Biochemist: What stands out at this site on the target, an Actinomycetes VapC family toxin from a type II toxin-antitoxin system?

Structural biologist: A tyrosine flanked by glycines, where a helix gives way to a loop. It offers an aromatic ring beside accessible backbone.

Biochemist: Here is the target sequence: MSLYLDTSALAKLVVAEDESEALREWLAARPDSPRITNVVGVVELHRFAARVSQAAVGAAVQVSNRIDKLELTPASLARAAMLPPPAAPTLDAMHIASASELTDLEALVTYDVRMISAATGYGLPVASPGQR

And here is the starting antibody Fv: VH: EVQLVQSGAEVKKPGESLKISCKGSGYNFLEGSLGWVRQMPGKGLEWMGIIIPFFSTTRYSPSFQGQVTISADKSITTAYLQWSSLKASDTAMYYCARFVRDGDIVKLHWGQGTLVTVSS VL: DIVMTQTPLSSPVTLGQPASISCRSSQSLDVNERHIQLYWLQQRPGQPPRLLIYEASNRASGVPDRFSGSGAGTDFTLKISRVEAEDVGVYYCMQTVAQPYTFGGGTKVEIK

A model of the two together, with the target as the first chain:
């Protein structure tokens, strides 16, 4: 069973926020579940970290090194490009398409309200540990 | 307007096959997901499984895995629920239901139901 | 599987009086405080289910304001402030946190 983390979840591992401790505990309770994102999630994370601090950039490197990254194949890019609705943000579509490639998905971990509703509408399991 | 129109009532004998349908209109059939729900006479609602038409993927409740087949034909915006060999215990009302995103929330639309009666 | 337990099984109510329906889940339905994967459905006699409340507390379009939902975590309540004749039917809670999605056993509301 795999855990797909989008950028909003990865950011909680890089910068201490209210949800960060709950997320770390939730992940620690699932030691045998691979942590997965896509290469866009990594790019987004590093750009976020660069806007915060040099310490955040260092943390982003360490988080990125410990997470599996799905390839963006021509097929996966085509699915993301065509994913309804057309108004959906490009990066959200890319994360949903990548998470949908996981046949054993346990949860799409996200703290983005739009991603929660989009993933739920596509029947994907969602988690936001500790979010209030 | 979103509509889910199901095929008509069926009267069948045990051992016969059956395929019932749910035609969606008024929305993009490839957006979101569509599930099937069983309601046995005088009983509550039971989730059977879901199809995600865009990805052509299905997930079944364990109680229904191997018991039914869920499929879709994107070209006619229609989902199906199919039995290869009906049992008397399959007598029930069957609903299709669509999950749809509306802004930041998810809403649920229901078909009118298909009554399946299986008797010897 | 997430077990959903509704009480009462039957709620006979005098016309114009309130009704209250409880739903408990075997695990938290919270994705977060604003995204609780709990729905309330109404099934009038001879009709398909109808969405009443989405995400624990939000009324669906066209649902009268006498219906209200509340709760979080594992405990949820549907209230009808003044029951009308058209409210007769069976009410179900439903979770979408984990597949298989599961329903409560239903609560029959009827006029006594």
């Amino acid at each position: 069973m795999s855990l797909y983390l989008d950028t909003s979840a990865l950011a909680k591992l890089v910068v201490a926020e209210d949800e960060s401790e709950a997320l770390r505990e939730w992940l620690a309770a699932r030691p045998d579940s691979p942590r997965i994102t896509n290469v866009v999630g990594v790019v987004e994370l590093h750009r976020f970290a660069a806007r915060v601090s040099q310490a955040a950039v260092g943390a982003a490197v360490q988080v990125s090194n410990r997470i599996d990254k799905l390839e963006l194949t021509p097929a996966s890019l085509a699915r993301a490009a065509m994913l309804p609705p057309p108004a959906a943000p490009t990066l959200d579509a890319m994360h949903i398409a990548s998470a949908s490639e996981l046949t054993d998905l346990e949860a799409l971990v996200t703290y983005d309200v739009r991603m929660i509703s989009a993933a739920t509408g596509y029947g994907l399991p969602v988690a936001s540990p500790g979010q209030r | 307007e979103v509509q889910l129109v199901q095929s008509g009532a069926e009267v069948k004998k045990p051992g016969e096959s059956l395929k019932i349908s749910c035609k969606g209109s008024g929305y993009n059939f490839l957006e979101g997901s569509l599930g099937w729900v069983r309601q046995m006479p005088g009983k509550g609602l039971e989730w059977m499984g879901i199809i995600i038409p865009f990805f052509s993927t299905t997930r079944y409740s364990p109680s229904f895995q191997g018991q039914v087949t869920i499929s879709a034909d994107k070209s006619i915006t229609t989902a199906y629920l199919q039995w290869s060999s009906l049992k008397a215990s399959d007598t029930a009302m069957y609903y299709c239901a669509r999950f749809v995103r509306d802004g930041d929330i998810v809403k649920l639309h229901w078909g009118q139901g298909t009554l399946v009666t299986v008797s010897s | 599987d997430i077990v959903m337990t509704q009480t009462p099984l039957s709620s006979p109510v005098t016309l114009g009086q309130p009704a209250s329906i409880s739903c408990r889940s075997s695990q938290s339905l919270d994705v977060n405080e604003r995204h609780i994967q709990l729905y309330w459905l109404q099934q009038r006699p001879g009709q398909p289910p109808r969405l009443l409340i989405y995400e624990a507390s939000n009324r669906a379009s066209g649902v009268p304001d006498r219906f209200s939902g509340s709760g979080a975590g594992t405990d949820f309540t549907l209230k009808i402030s003044r029951v009308e004749a058209e409210d007769v039917g069976v009410y179900y809670c439903m979770q979408t946190v984990a597949q298989p999605y599961t329903f409560g056993g239903g609560t029959k509301v009827e006029i006594k």

Structural biologist: The structures, and whether each mutation helps or hurts binding, are computed predictions that no experiment has checked. H: and L: mark the antibody's heavy and light chains, and target residues have no prefix. Numbering runs sequentially along each chain.

Biochemist: What does L:H35V do in CDR-L1?

Structural biologist: Predicted binding is weaker than for the starting design. The histidine lies against V113 and I116 on a target helix, while valine touches only I116. The shorter side chain probably cannot span that patch.

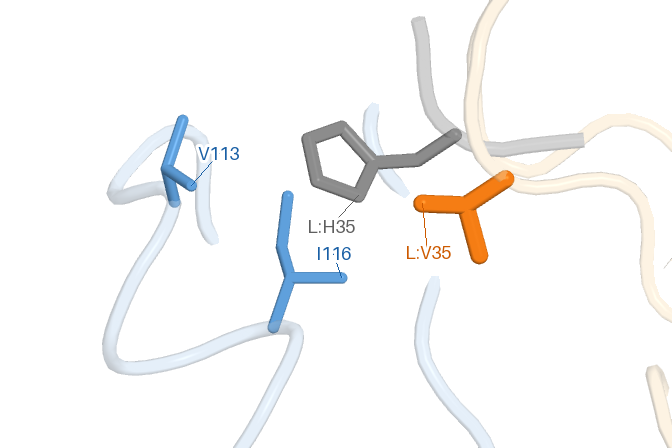
L:H35V near V113 and I116, with the old side chain gray, the new one orange and target residues blue. Throughout, dashed lines are the polar contacts of just the one model drawn; the text follows the consensus of the predictions, so the two can differ.

Biochemist: And H:G32L, in CDR-H1?

Structural biologist: The modelled interface deteriorates sharply. The glycine only grazes G121 and Y122, and with leucine the antibody cannot be placed reliably. The loop may depend on glycine's backbone freedom, but there are no trustworthy new contacts to confirm that.

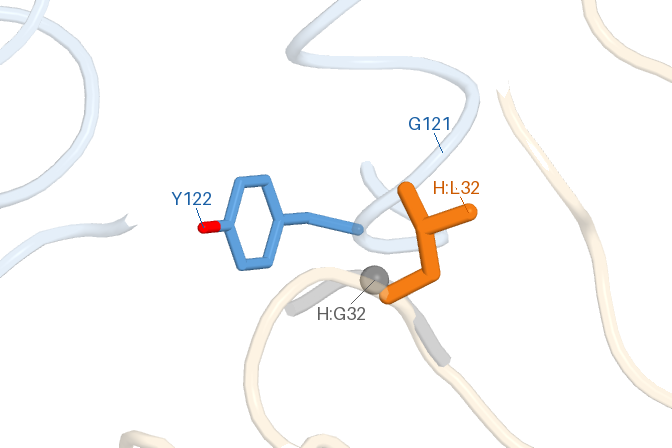
H:G32L with target residues G121 and Y122.

Biochemist: How about L:N32L, back in CDR-L1?

Structural biologist: The modelled interaction gets weaker. Asparagine rests against Q131 and hydrogen-bonds to it. Leucine is similar in size but cannot make that side-chain bond, a plausible cause, although this variant's binding geometry is uncertain.

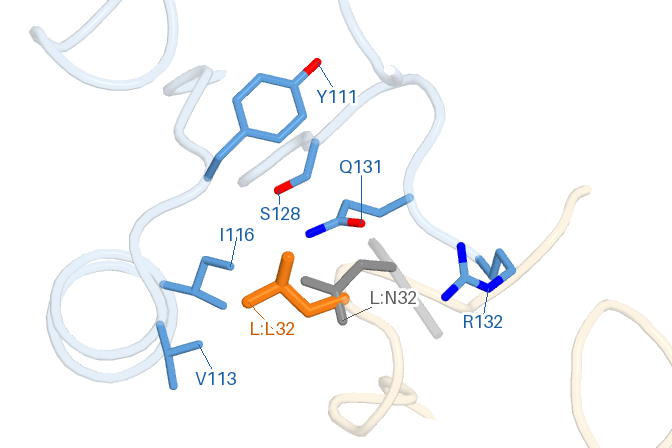
L:N32L with target residues including S128, Q131 and R132.

Biochemist: Next door, L:E33R reverses a charge. What happens?

Structural biologist: Predicted binding hardly changes. Both glutamate and arginine lie against R132. You might expect repulsion between arginines, so I infer that charge matters little in this arrangement, perhaps because R132 ends the chain and can move. The glutamate stays.

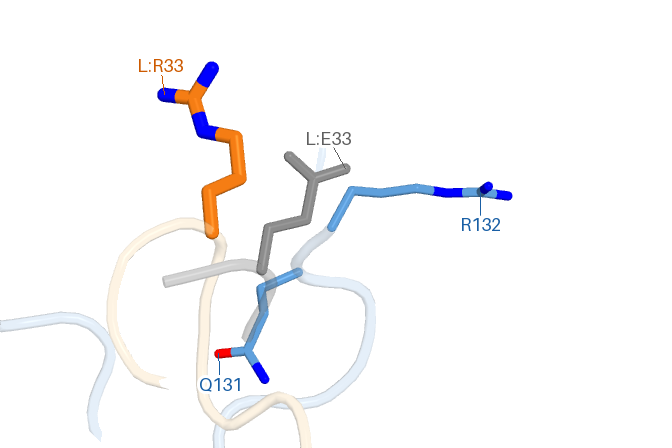
L:E33R beside target residues Q131 and R132.

Biochemist: What about H:D104P in CDR-H3?

Structural biologist: The modelled interaction is about as strong as before. Aspartate skims V113, R114 and S117, and proline makes no consistent target contact. Elsewhere, H:R101 gains a hydrogen bond to the S117 backbone and L:H35 also bonds to S117, without any net benefit. The mutation is not kept.

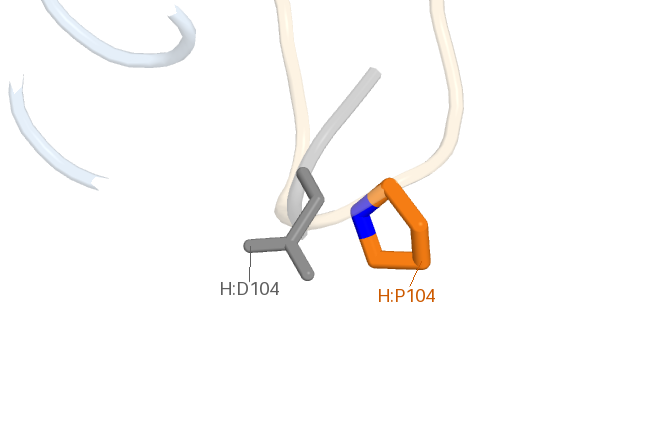
H:D104P, with the old binder laid onto the new pose and no target residue near enough to draw.

Biochemist: And H:R101N in the same loop?

Structural biologist: Predicted binding holds level. Arginine lies along R114, S117 and A118 and hydrogen-bonds to S117, whereas asparagine merely touches S117. Meanwhile H:F99 settles against T120 and G121, which may offset the loss. The starting design remains the running best.

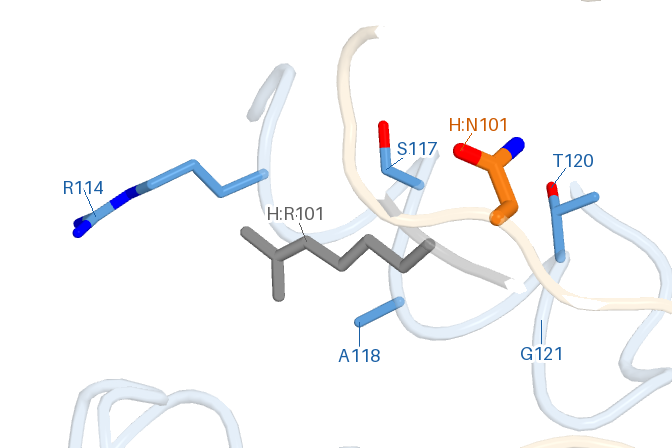
H:R101N with target residues R114, S117, A118, T120 and G121.

Biochemist: How does H:D104M fare together with L:V31S, in CDR-L1?

Structural biologist: Predicted binding is much weaker. Beforehand, H:D104 is marginal to the interface and L:V31 sits against I116. Afterwards, there is no dependable arrangement to inspect. A small, polar serine may sacrifice that hydrophobic contact, but I cannot separate its effect from the methionine's.

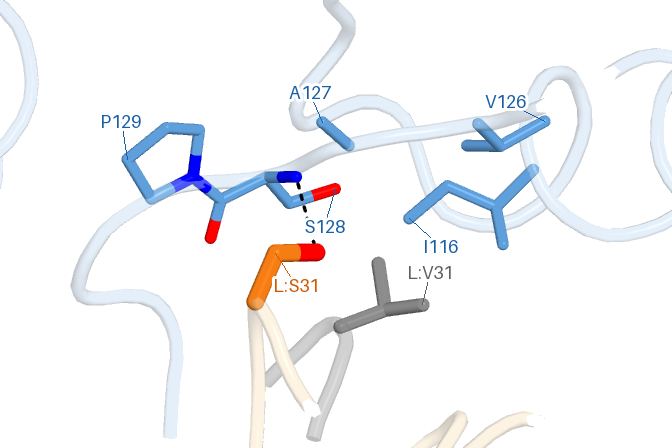
L:V31S with target residues I116, V126, A127, S128 and P129.

Biochemist: What does L:V31I do on its own?

Structural biologist: The modelled interface improves greatly, and this variant becomes the running best. Isoleucine keeps the contact with I116 and also reaches V126, while L:H35 gains a hydrogen bond to S117. The extra carbon probably fills out a hydrophobic patch between the target's helix and the following loop. That L:H35 bond also appears with H:D104P, to no predicted advantage, so packing is the likelier explanation.

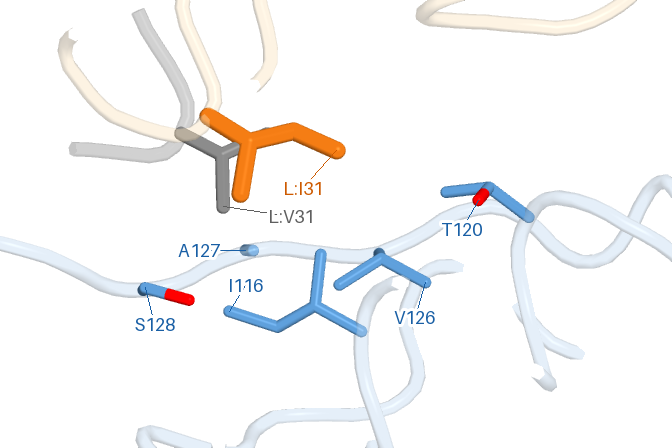
L:V31I with target residues I116, T120, V126, A127 and S128.

Biochemist: On that background, what comes of H:F54H in CDR-H2 plus L:Y101W in CDR-L3?

Structural biologist: Predicted binding is stronger, and both join the running best. Phenylalanine lies against R79, M82, L83 and P84. Histidine still touches M82, L83 and P84, and its polar ring suits a new hydrogen bond to the R79 backbone. On the light chain, tyrosine scarcely reaches G123, whereas the broader tryptophan rests on it. H:I52 also picks up L124. Either mutation, or both, could account for the gain.

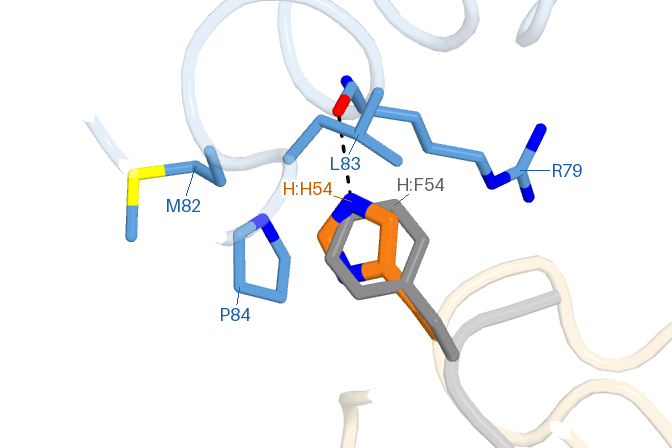
H:F54H with target residues R79, M82, L83 and P84.

Biochemist: And adding L:Q99Y, also in CDR-L3?

Structural biologist: The modelled interaction gets stronger, so it is carried forward too. Tyrosine preserves glutamine's hydrogen bond to the G123 backbone and adds packing against G123 and P125. Glycine and proline offer good surfaces for an aromatic ring, which may explain the benefit. The heavy chain adjusts as well: H:S33 bonds to the Y122 backbone, H:F55 meets Y122, and H:F99 meets G123.

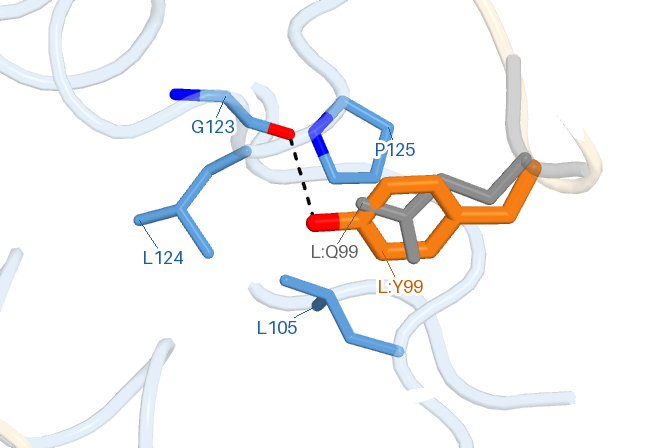
L:Q99Y with target residues L105, G123, L124 and P125.

Biochemist: What about a tyrosine in CDR-H1, H:S33Y?

Structural biologist: It makes no appreciable difference to predicted binding, and serine stays. The hydrogen bond to the Y122 backbone gives way to packing across G121, Y122 and G123. However, H:I52 loses L124, H:F99 loses G123, and H:R101 loses its bond to the S117 backbone. Gains and losses seem to cancel.

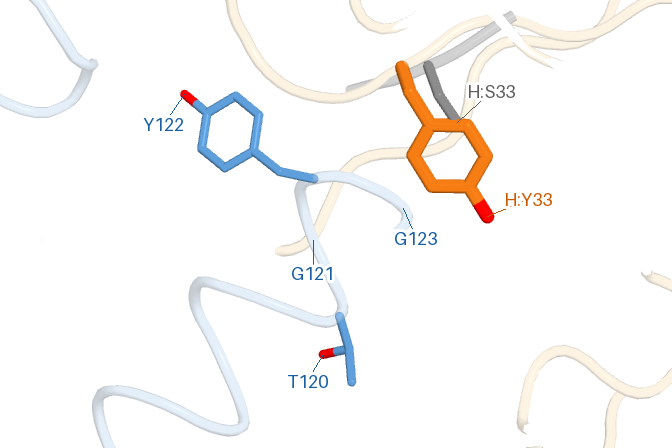
H:S33Y with target residues T120, G121, Y122 and G123.

Biochemist: How does the pair H:G32W and H:S33F compare with the running best?

Structural biologist: The modelled interface deteriorates. Tryptophan lies against P85, G121 and Y122, where glycine made little contact, and phenylalanine covers G121 through G123 in place of serine's hydrogen bond. In CDR-H2, H:H54 gains P84 and H:R59 bonds to the backbone of target L102, but H:I52 loses L124, H:F55 loses Y122, and H:R59 loses target D104. The added bulk may unsettle that neighbouring loop, though neither mutation can be blamed alone.

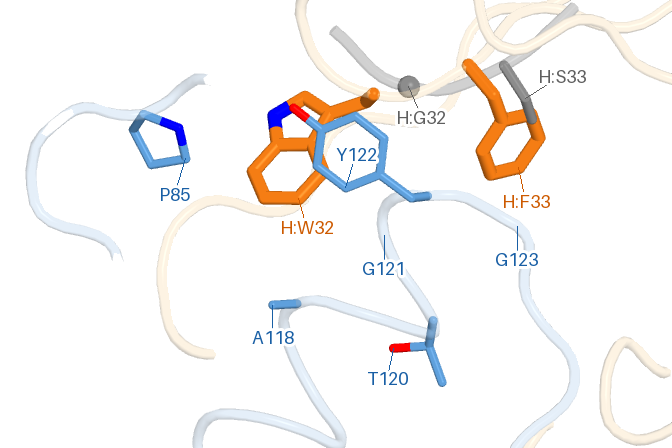
H:G32W and H:S33F with target residues including P85, G121, Y122 and G123.

Biochemist: What happens with L:I31H?

Structural biologist: Predicted binding weakens, so isoleucine stays. Histidine still touches I116 and V126, and L:Q37 gains packing against T120. But H:S33 loses its bond to Y122, H:F99 leaves G123, and L:E33 no longer rests on R132. A flat, polar ring probably fits this hydrophobic patch less well than isoleucine, even with the same neighbours.

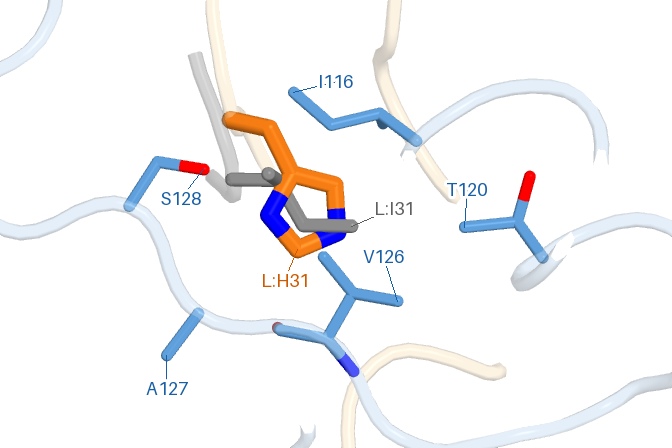
L:I31H with target residues I116, T120, V126, A127 and S128.

Biochemist: And H:L30W with H:G32I, both in CDR-H1?

Structural biologist: That pair weakens the modelled interaction. Like the residues they replace, both only brush Y122. In CDR-H2, H:H54 gains packing on R79 and H:T57 bonds to the S100 backbone, while H:I52 loses L124, H:H54 loses L83, and H:F55 loses I96. The direct contacts do not explain the result. Lost hydrophobic packing nearby might, but the mutations' separate roles are unresolved.

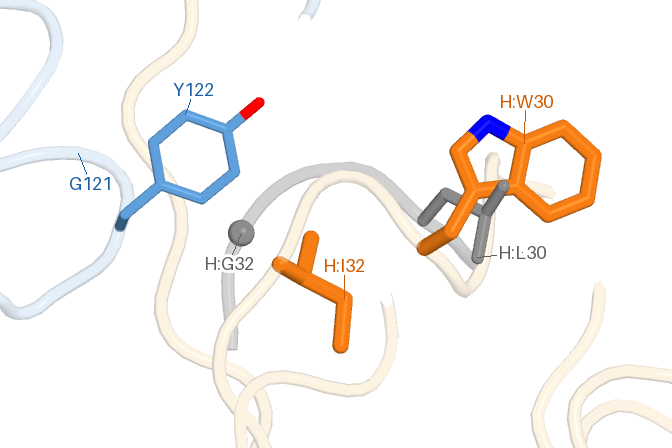
H:L30W and H:G32I with target residues G121 and Y122.

Biochemist: Which design ranks best overall?

Structural biologist: The one carrying H:F54H, L:V31I, L:Q99Y and L:Y101W. Its predicted binding is much stronger than the starting design's, and its interface is modelled with confidence.

Its sequence is: VH: EVQLVQSGAEVKKPGESLKISCKGSGYNFLEGSLGWVRQMPGKGLEWMGIIIPHFSTTRYSPSFQGQVTISADKSITTAYLQWSSLKASDTAMYYCARFVRDGDIVKLHWGQGTLVTVSS VL: DIVMTQTPLSSPVTLGQPASISCRSSQSLDINERHIQLYWLQQRPGQPPRLLIYEASNRASGVPDRFSGSGAGTDFTLKISRVEAEDVGVYYCMQTVAYPWTFGGGTKVEIK

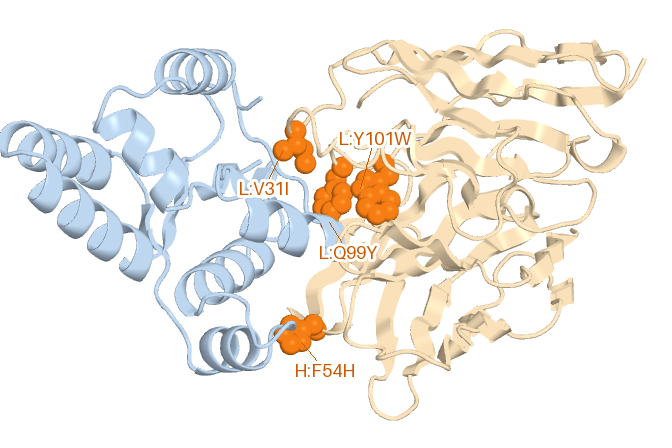
The whole final complex, with the target pale blue, the binder pale orange and side chains that differ from the start as orange spheres.

Biochemist: So what does this target want from a binder?

Structural biologist: Most clearly, the predictions favor a branched hydrophobic side chain long enough to bridge I116 and V126, with L:I31 ahead of valine or histidine. Nearby, they favor L:N32 bonding to Q131 and L:H35 against the helix at I116 and S117. Around G123 and P125 they favor aromatics: L:Y99, which packs while keeping a backbone hydrogen bond, and L:W101, whose support comes only in combination with H:H54.

On the heavy chain, H:I52 and H:F55 supply hydrophobic contact around Y122, with H:F55 extending to L83, I96 and A97. H:S33, H:H54 and H:R59 offer polar groups to the target's backbone. The single substitutions at L:E33, H:S33, H:R101 and H:D104 are tolerated but bring no predicted gain.

The predictions argue against valine in place of L:H35 or leucine in place of L:N32. They also favor keeping H:G32, since every variant that enlarges it fares worse, alone or paired. Added bulk looks most useful where it extends packing and leaves the neighbouring contacts intact.